Designing a minibinder for a bacteriophage CI repressor N-terminal domain-containing protein

The target is a bacteriophage CI repressor N-terminal domain-containing protein from Mycobacteriaceae.

Target sequence: MTTTYQIRWIPQAVENLLHNHDIQTRNELAKVLGVGRSTVYDAFDDDWSGNASIKVLAAMAGHFRVPLARLVTEPGRR

Starting binder sequence: SIFQSFIDKATELKKSLDSIEYVLELADLDDELEDILDAISSDDDSSSDDLEEYQEVLQFFQKAIIDLIDDD

Predicted starting complex, target first:
Amino acid sequence: MTTTYQIRWIPQAVENLLHNHDIQTRNELAKVLGVGRSTVYDAFDDDWSGNASIKVLAAMAGHFRVPLARLVTEPGRR
Amino acid sequence: SIFQSFIDKATELKKSLDSIEYVLELADLDDELEDILDAISSDDDSSSDDLEEYQEVLQFFQKAIIDLIDDD
């Protein structure tokens, strides 16, 4: 198993962004982004943390027009 | 190799797109790559080498996104 870069959500930033757009649940986010529910549930835990997939990250950036640096952190490497 | 052509496409797209459009195109390339991996993986005895190449391209796409985030 090869260690890859892990792009992680900033939960507070994600929650704040979604709150500003009246989005409160992962199911609702999936509808807004036009992606599958399982795709969003795989990307986010219920506290908006988790590993950002390229697909969900792209959908977030494209839909909300926010800088990527607002939503995610660089992966931790020792 | 076929996976190298994805790296070349991503490099070319970076030259012409802003950060949001670039990430959208990387997501499209990732989808195409998964489709190709599925087609290749239908042959059982070559699937682990193709998986390693897929992960290398995935790391390249993720690094490209990280570099984009750091670009300012």
């Amino acid at each position: 198993m090869t260690t890859t870069y892990q792009i992680r959500w900033i939960p507070q930033a994600v929650e704040n962004l979604l709150h500003n757009h009246d989005i409160q649940t992962r199911n609702e986010l999936a509808k807004v982004l036009g992606v599958g529910r399982s795709t969003v549930y795989d990307a986010f835990d219920d506290d908006w943390s988790g590993n950002a997939s390229i697909k969900v990250l792209a959908a977030m950036a494209g839909h909300f027009r926010v800088p990527l640096a607002r939503l995610v952190t660089e992966p931790g490497r020792r | 190799s076929i996976f190298q052509s994805f790296i070349d496409k991503a490099t070319e797209l970076k030259k012409s797109l802003d950060s949001i459009e670039y990430v959208l195109e990387l997501a499209d390339l990732d989808d195409e790559l998964e489709d190709i991996l599925d087609a290749i993986s239908s042959d059982d005895d070559s699937s682990s080498d193709d998986l390693e190449e897929y992960q290398e391209v995935l790391q390249f796409f993720q690094k490209a996104i990280i570099d984009l985030i750091d670009d300012d």

All structures and binding effects described here are computed predictions, not measurements.

1. The binder mutations V23A, L26E and Q55L give a variant that scores below the starting design, which remains the reference for comparison. The model cannot place it reliably. V23 originally rests against target A58 and L68, while L26 and Q55 only graze the target. Alanine may leave a gap, and glutamate brings charge near the nonpolar target I54.

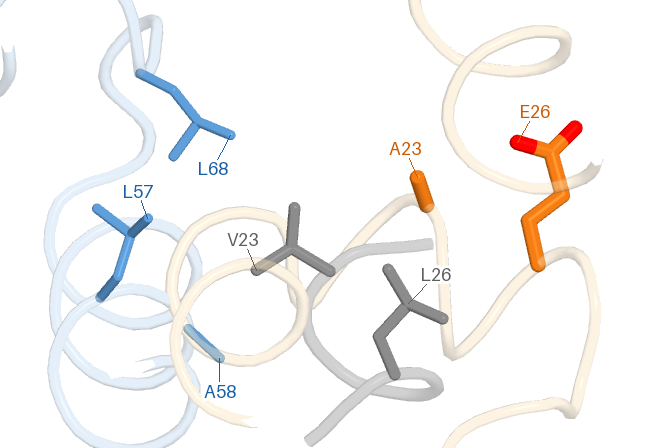
V23A and L26E, overlaid on the earlier design's pose near target L57, A58 and L68, with old side chains gray, new ones orange and target residues blue. Here and below, any dashes link polar atoms that lie close in one sampled model; the discussion ignores those that don't recur across predictions.

2. With L26V, I65V and L68V, the binder is less likely to bind than the reference, by the model. Its position on the target becomes uncertain. Each mutation shortens a hydrophobic side chain, but only I65 has substantial contacts to lose, with target I7 and I54, making it the likeliest cause.

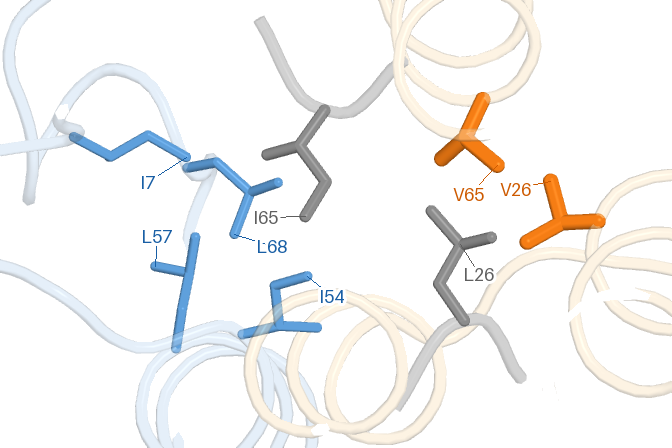
I65V and L26V, overlaid on the earlier pose beside target I7, I54, L57 and L68.

3. Combining Q62I, I65V and I66L also scores below the reference. No dependable complex emerges. These third-helix residues originally cover target Y5, I7, I54 and P75, so reshaping them together may spoil the fit.

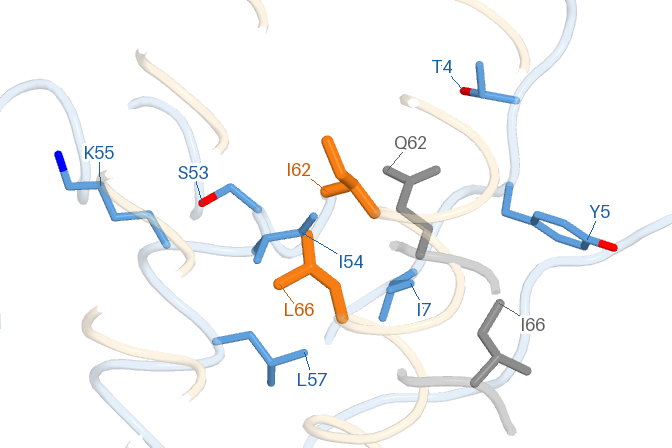
I66L and Q62I, superimposed on the earlier pose near target Y5, I7 and I54.

4. The variant carrying S19P and Q62K scores far above the reference and replaces it. P19, in the second helix, brushes target L68. K62 keeps glutamine's contact with target Y5 but leaves I54. Elsewhere, binder I20 reaches target A61, V23 reaches L57, and Q59 hydrogen-bonds to the Y5 backbone. Both helices seem to settle better, though either mutation could be responsible.

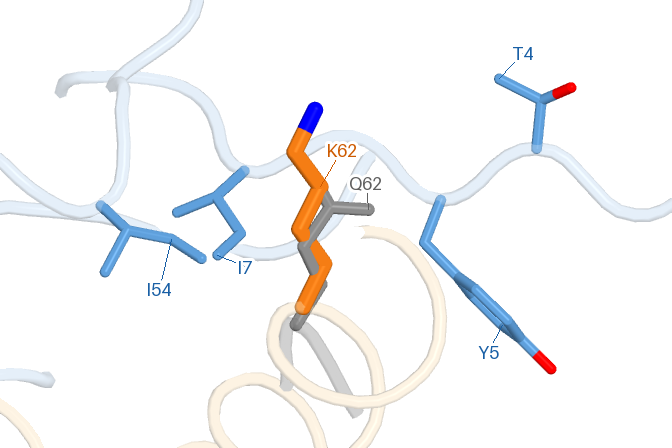
Q62K with target T4, Y5, I7 and I54.

5. Introducing L24I, Q59E, K62M and I69L makes the binder far less likely to bind, by the model. No reliable arrangement is found. In the reference, L24 lies on target A58 and G62, Q59 and K62 engage Y5, and I69 meets V72. Glutamate lacks glutamine's side-chain hydrogen-bond donor and methionine lacks lysine's charge, but the effects cannot be separated.

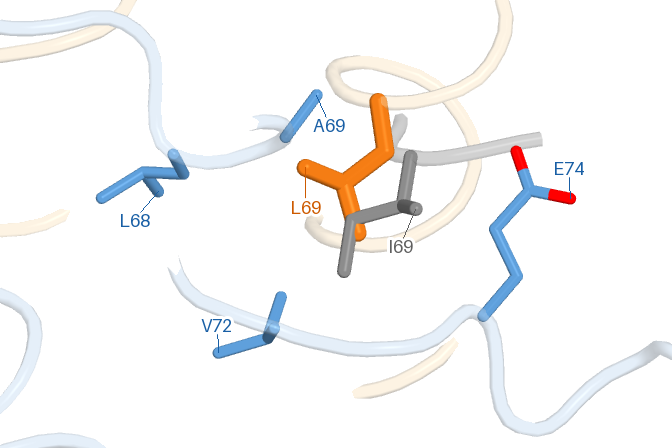
I69L with target L68, A69, V72 and E74.

6. Next come I20T and I65V, which score below the reference. Where I20 lies against target A61 and R65, threonine only skims A61. V65 keeps target I7 but loses I54, and binder V23 leaves target L57. Less nonpolar surface appears to be covered in this complex.

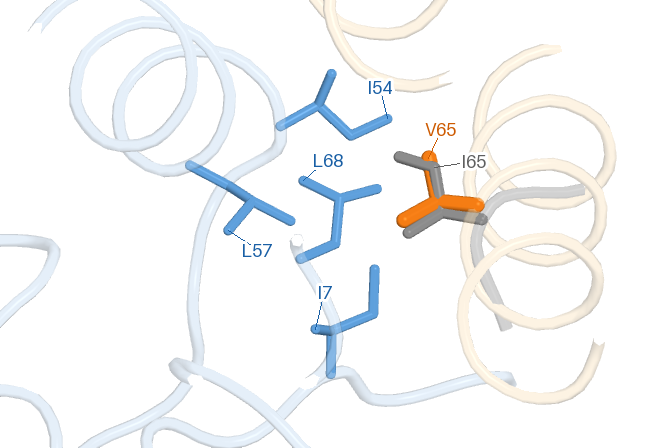
I65V with target I7, I54, L57 and L68.

7. I66L, D70R and D72Q together score above the reference, and all are carried forward. L66 preserves the contacts with target Y5, I7 and E74. R70 replaces an aspartate close to the like-charged target E74 and forms a salt bridge with it. Q72, at the binder's end, newly hydrogen-bonds to the backbone of target L68 and A69. Turning repulsion into attraction plausibly contributes.

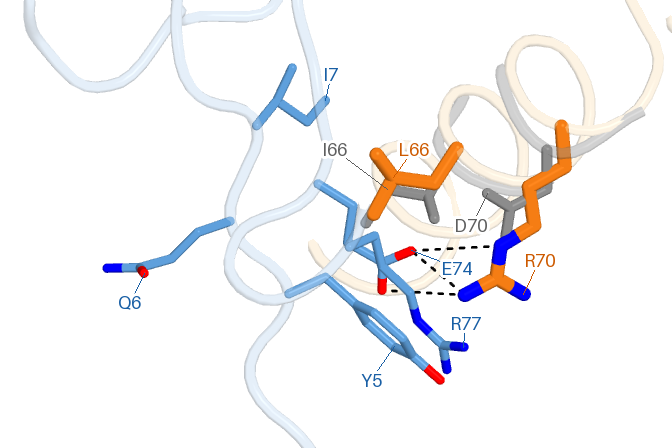
I66L and D70R with target Y5, Q6, I7, E74 and R77.

8. A variant with I20E, L26F and K62E falls far below the reference. The model loses confidence in its placement. Glutamates replace residues that cover target A61 and R65 on one side and Y5 and I7 on the other, where burying a carboxylate may be costly. Phenylalanine also adds bulk near target I54.

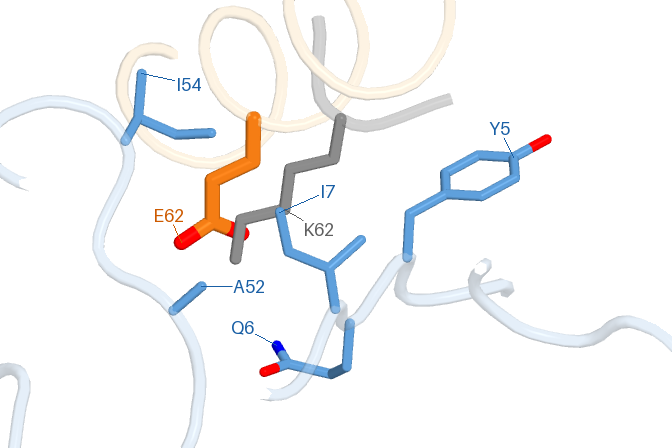
K62E with target Y5, Q6, I7, A52 and I54.

9. By the model, L26W, K62L and R70H leave the binder much less likely to bind. There is no trustworthy complex to inspect. Histidine, shorter and mostly neutral, probably cannot sustain the salt bridge to target E74. Tryptophan may crowd target I54, and leucine may fit Y5 and I7 less well than the flexible lysine.

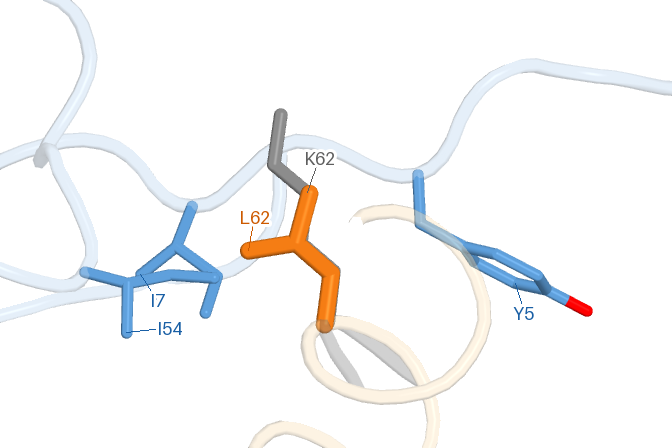
K62L with target Y5, I7 and I54.

10. The set I20L, E34R, F61D and Q72E scores well below the reference, a large drop. Docking is again unresolved. E34R turns a salt bridge with target K55 into a potential repulsion, and F61D puts charge where a ring covers target I54. The other mutations alter residues touching target A61, R65, L68 and A69, so several causes are possible.

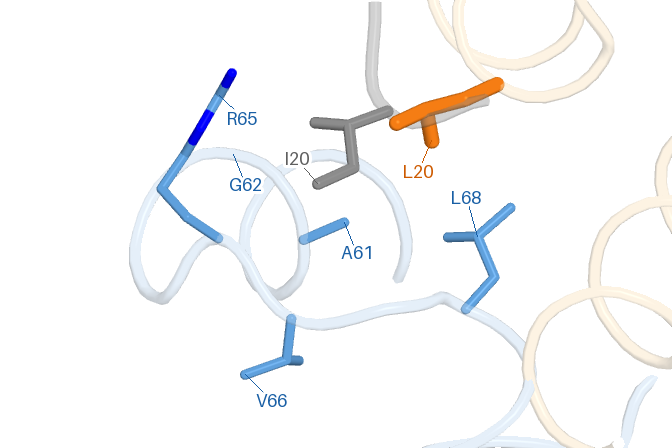
I20L, overlaid on the earlier pose near target A61, G62, R65, V66 and L68.

11. With Y22F, S42A and I69V, the binder is more likely to bind, by the model, and becomes the reference. Positions 22 and 42 have no lasting target contact. V69 keeps target L68 and A69 but releases V72, while binder D30 gains target I54 and I65 gains L57. The smaller valine may let the helix settle, although the other mutations could help through the fold.

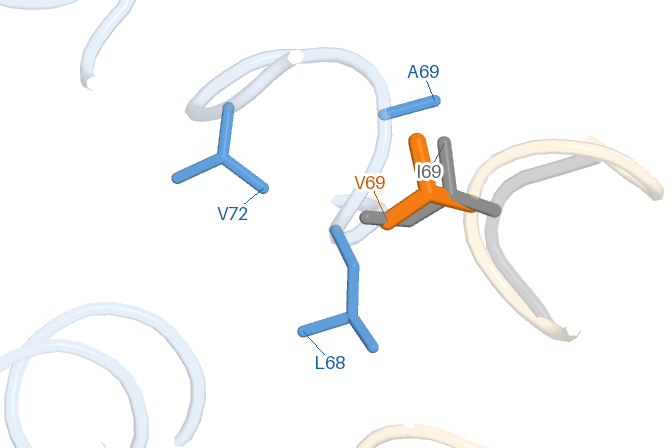
I69V with target L68, A69 and V72.

12. The mutations P19S, I65F and V69L put the variant far below the reference. Its binding mode is uncertain. Serine undoes the proline beside target L68, while larger side chains replace I65, on target I7, I54 and L57, and V69, on target L68 and A69. Overcrowding is plausible, and leucine at binder 69 also accompanies the drop in variant 5.

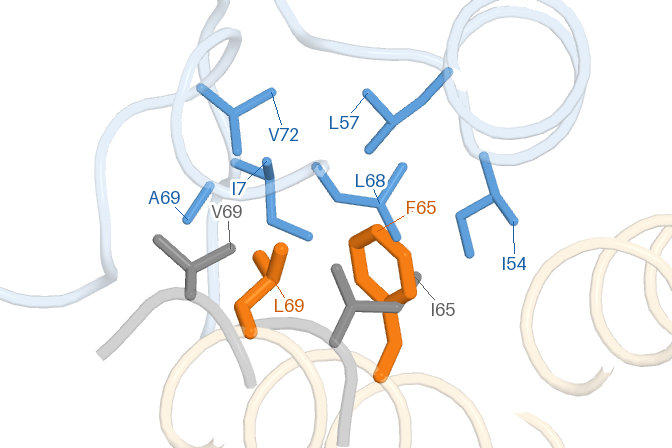
I65F and V69L with target I7, I54, L57, L68, A69 and V72.

13. Bringing in I2K, I20T, D28P and D38A scores above the reference, and this variant takes its place. Of these positions, only 20 contacts the target. Threonine trades isoleucine's packing on target A61 and R65 for hydrogen bonds to the backbone of V66 and L68, and also rests on L68. Binder L26 gains target I54, while E21 loses a salt bridge to R65. T20 lacks these hydrogen bonds in variant 6, so its value probably depends on its surroundings.

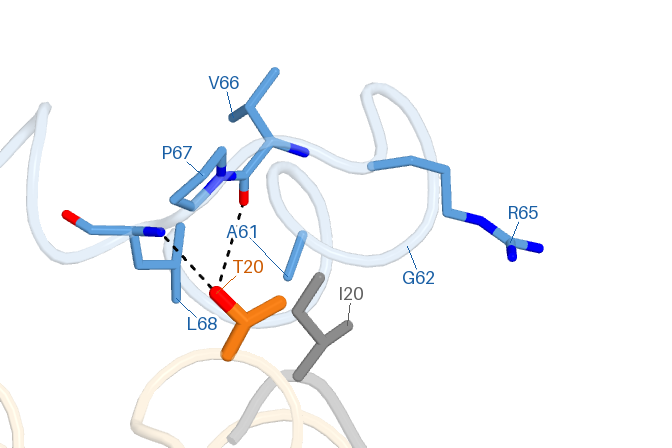
I20T with target A61, G62, R65, V66, P67 and L68.

14. S47G paired with I65V is less likely to bind than the reference, by the model. Position 47 lies in a loop outside the interface. V65 still touches target I7 and I54, but binder T20 loses its hydrogen bond to target L68 and V23 leaves L57. Valine may shift the fit subtly, or glycine may loosen the loop.

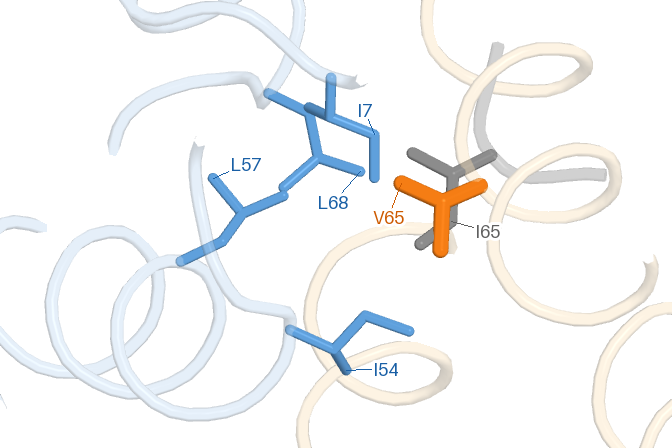
I65V with target I7, I54, L57 and L68.

15. The A27E and R70L variant scores below the reference. E27 lies more fully against target A58 than alanine does, but presses a charge onto a nonpolar residue. L70 still touches target E74 yet cannot form a salt bridge. Either mismatch could explain the decline.

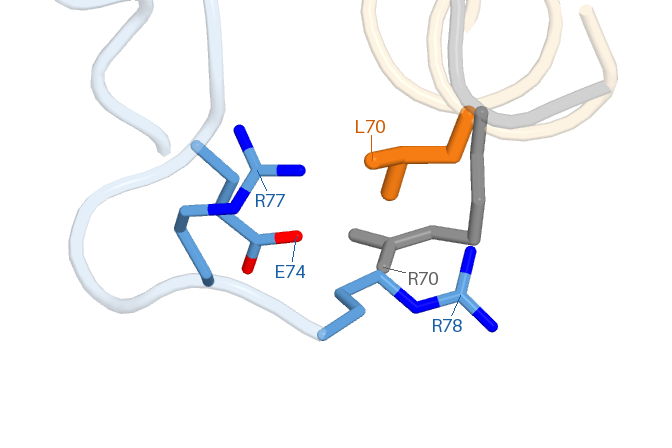
R70L with target E74, R77 and R78.

16. Changing T20V, A27L, Q59R and K63Q at once makes binding far less likely, by the model. Valine resembles threonine without its hydroxyl, and exchanges the hydrogen bonds to target V66 and L68 for contact with A61. R59 and Q63 both touch target Y5, but position 59's bond to that backbone disappears. L27 reaches target K55 and A58, while binder E34 loses its salt bridge to K55. The added packing apparently fails to repay the lost polar interactions.

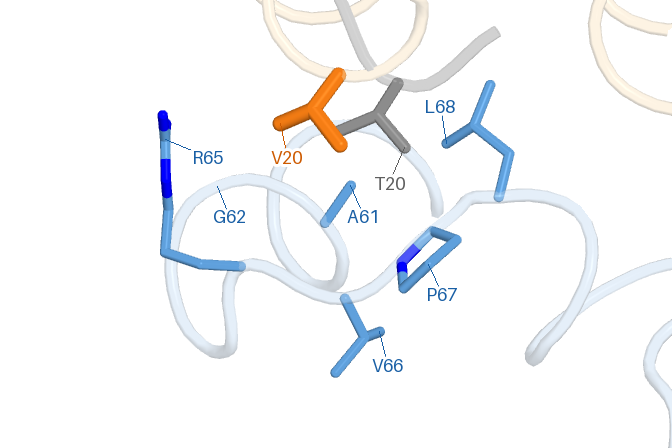
T20V with target A61, G62, R65, V66, P67 and L68.

17. D30E with K62I scores below the reference. E30 stays on target I54, and I62 adds target Q6 to lysine's contacts with Y5 and I7. However, binder L26 leaves target I54 and the salt bridge from E34 to target K55 breaks. These losses may outweigh the local gain.

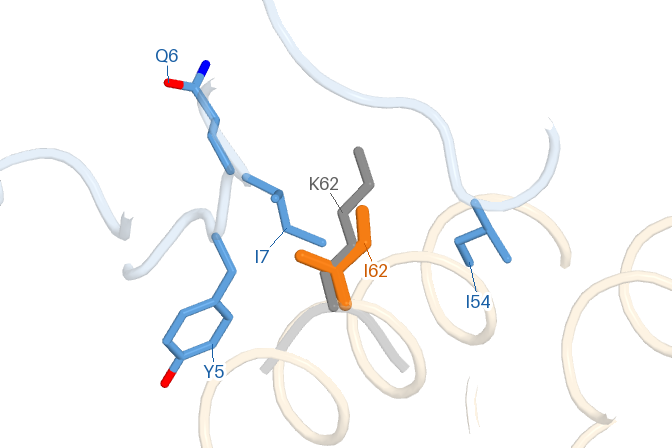
K62I with target Y5, Q6, I7 and I54.

18. For L24I, L37M, S47G and I65V, the model finds binding less likely than for the reference. I24 adds target G62 to its contact with A61, and positions 37 and 47 remain outside the interface. V65 loses target I54, while binder T20 and E34 lose their bonds to target L68 and K55. Every variant containing I65V declines, which suggests that isoleucine fits better, although the mutation is never tested alone.

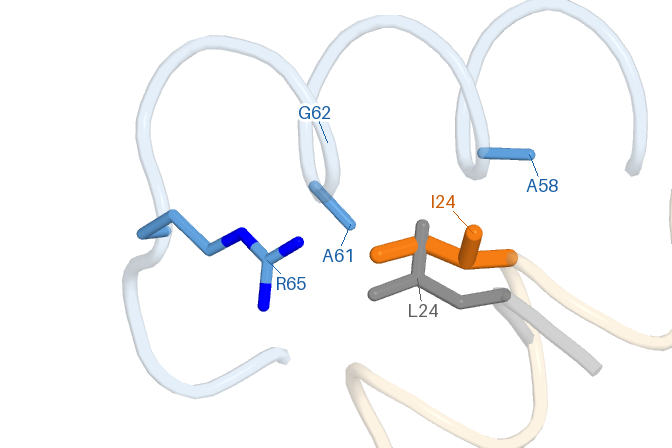
L24I with target A58, A61, G62 and R65.

19. The pair P19L and E34N scores about level with the reference, which is retained. L19 settles onto target L68 and A69, where proline only brushes L68, while N34 gives up the salt bridge to target K55. The effects may cancel, or both may be small.

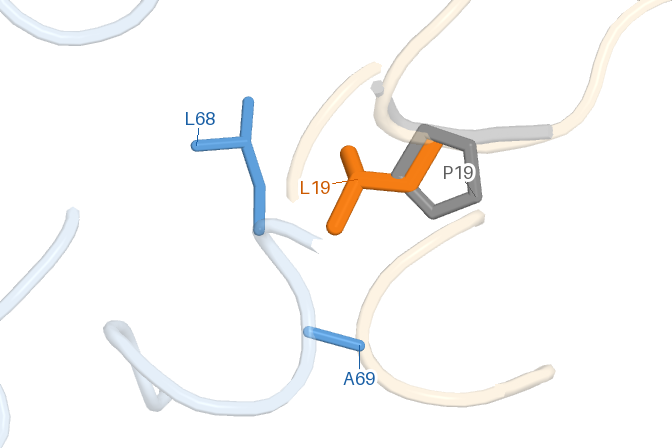
P19L with target L68 and A69.

The best design overall is variant 13, which accumulates the mutations of variants 4, 7, 11 and 13. It scores far above the starting design and has a confidently predicted interface.

Final binder sequence: SKFQSFIDKATELKKSLDPTEFVLELAPLDDELEDILAAISADDDSSSDDLEEYQEVLQFFKKAILDLVRDQ

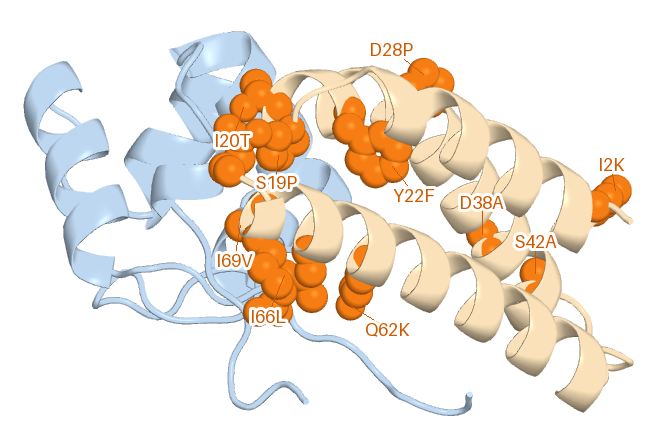
The final complex, with the target pale blue, the binder pale orange and side chains that differ from the start as orange spheres.

For this target, the predictions favor closely fitted nonpolar side chains supported by specific polar contacts. On the binder's second helix, V23 and L24 cover target L57, A58, A61 and L68. L26 and F61 meet target I54, while I65 spans I7 and I54, and L66 lies on Y5 and I7. Valine suits binder position 69, beside target A69 and V72, and the long, flexible K62 lies against target Y5 and I7.

Around this core, the model favors hydrogen-bonding side chains at binder 20 and 59: threonine for the backbone of target V66 and L68, and glutamine for that of Y5. A positive R70 complements target E74. E34 pairs with target K55, although variant 19 suggests that this bridge is replaceable.

The predictions disfavor shrinking or enlarging binder I65, leucine at 69, acidic residues at 20, 26, 61 or 62, and losing the positive charge at 70. Because every variant combines mutations, these preferences remain inferences from groups of changes.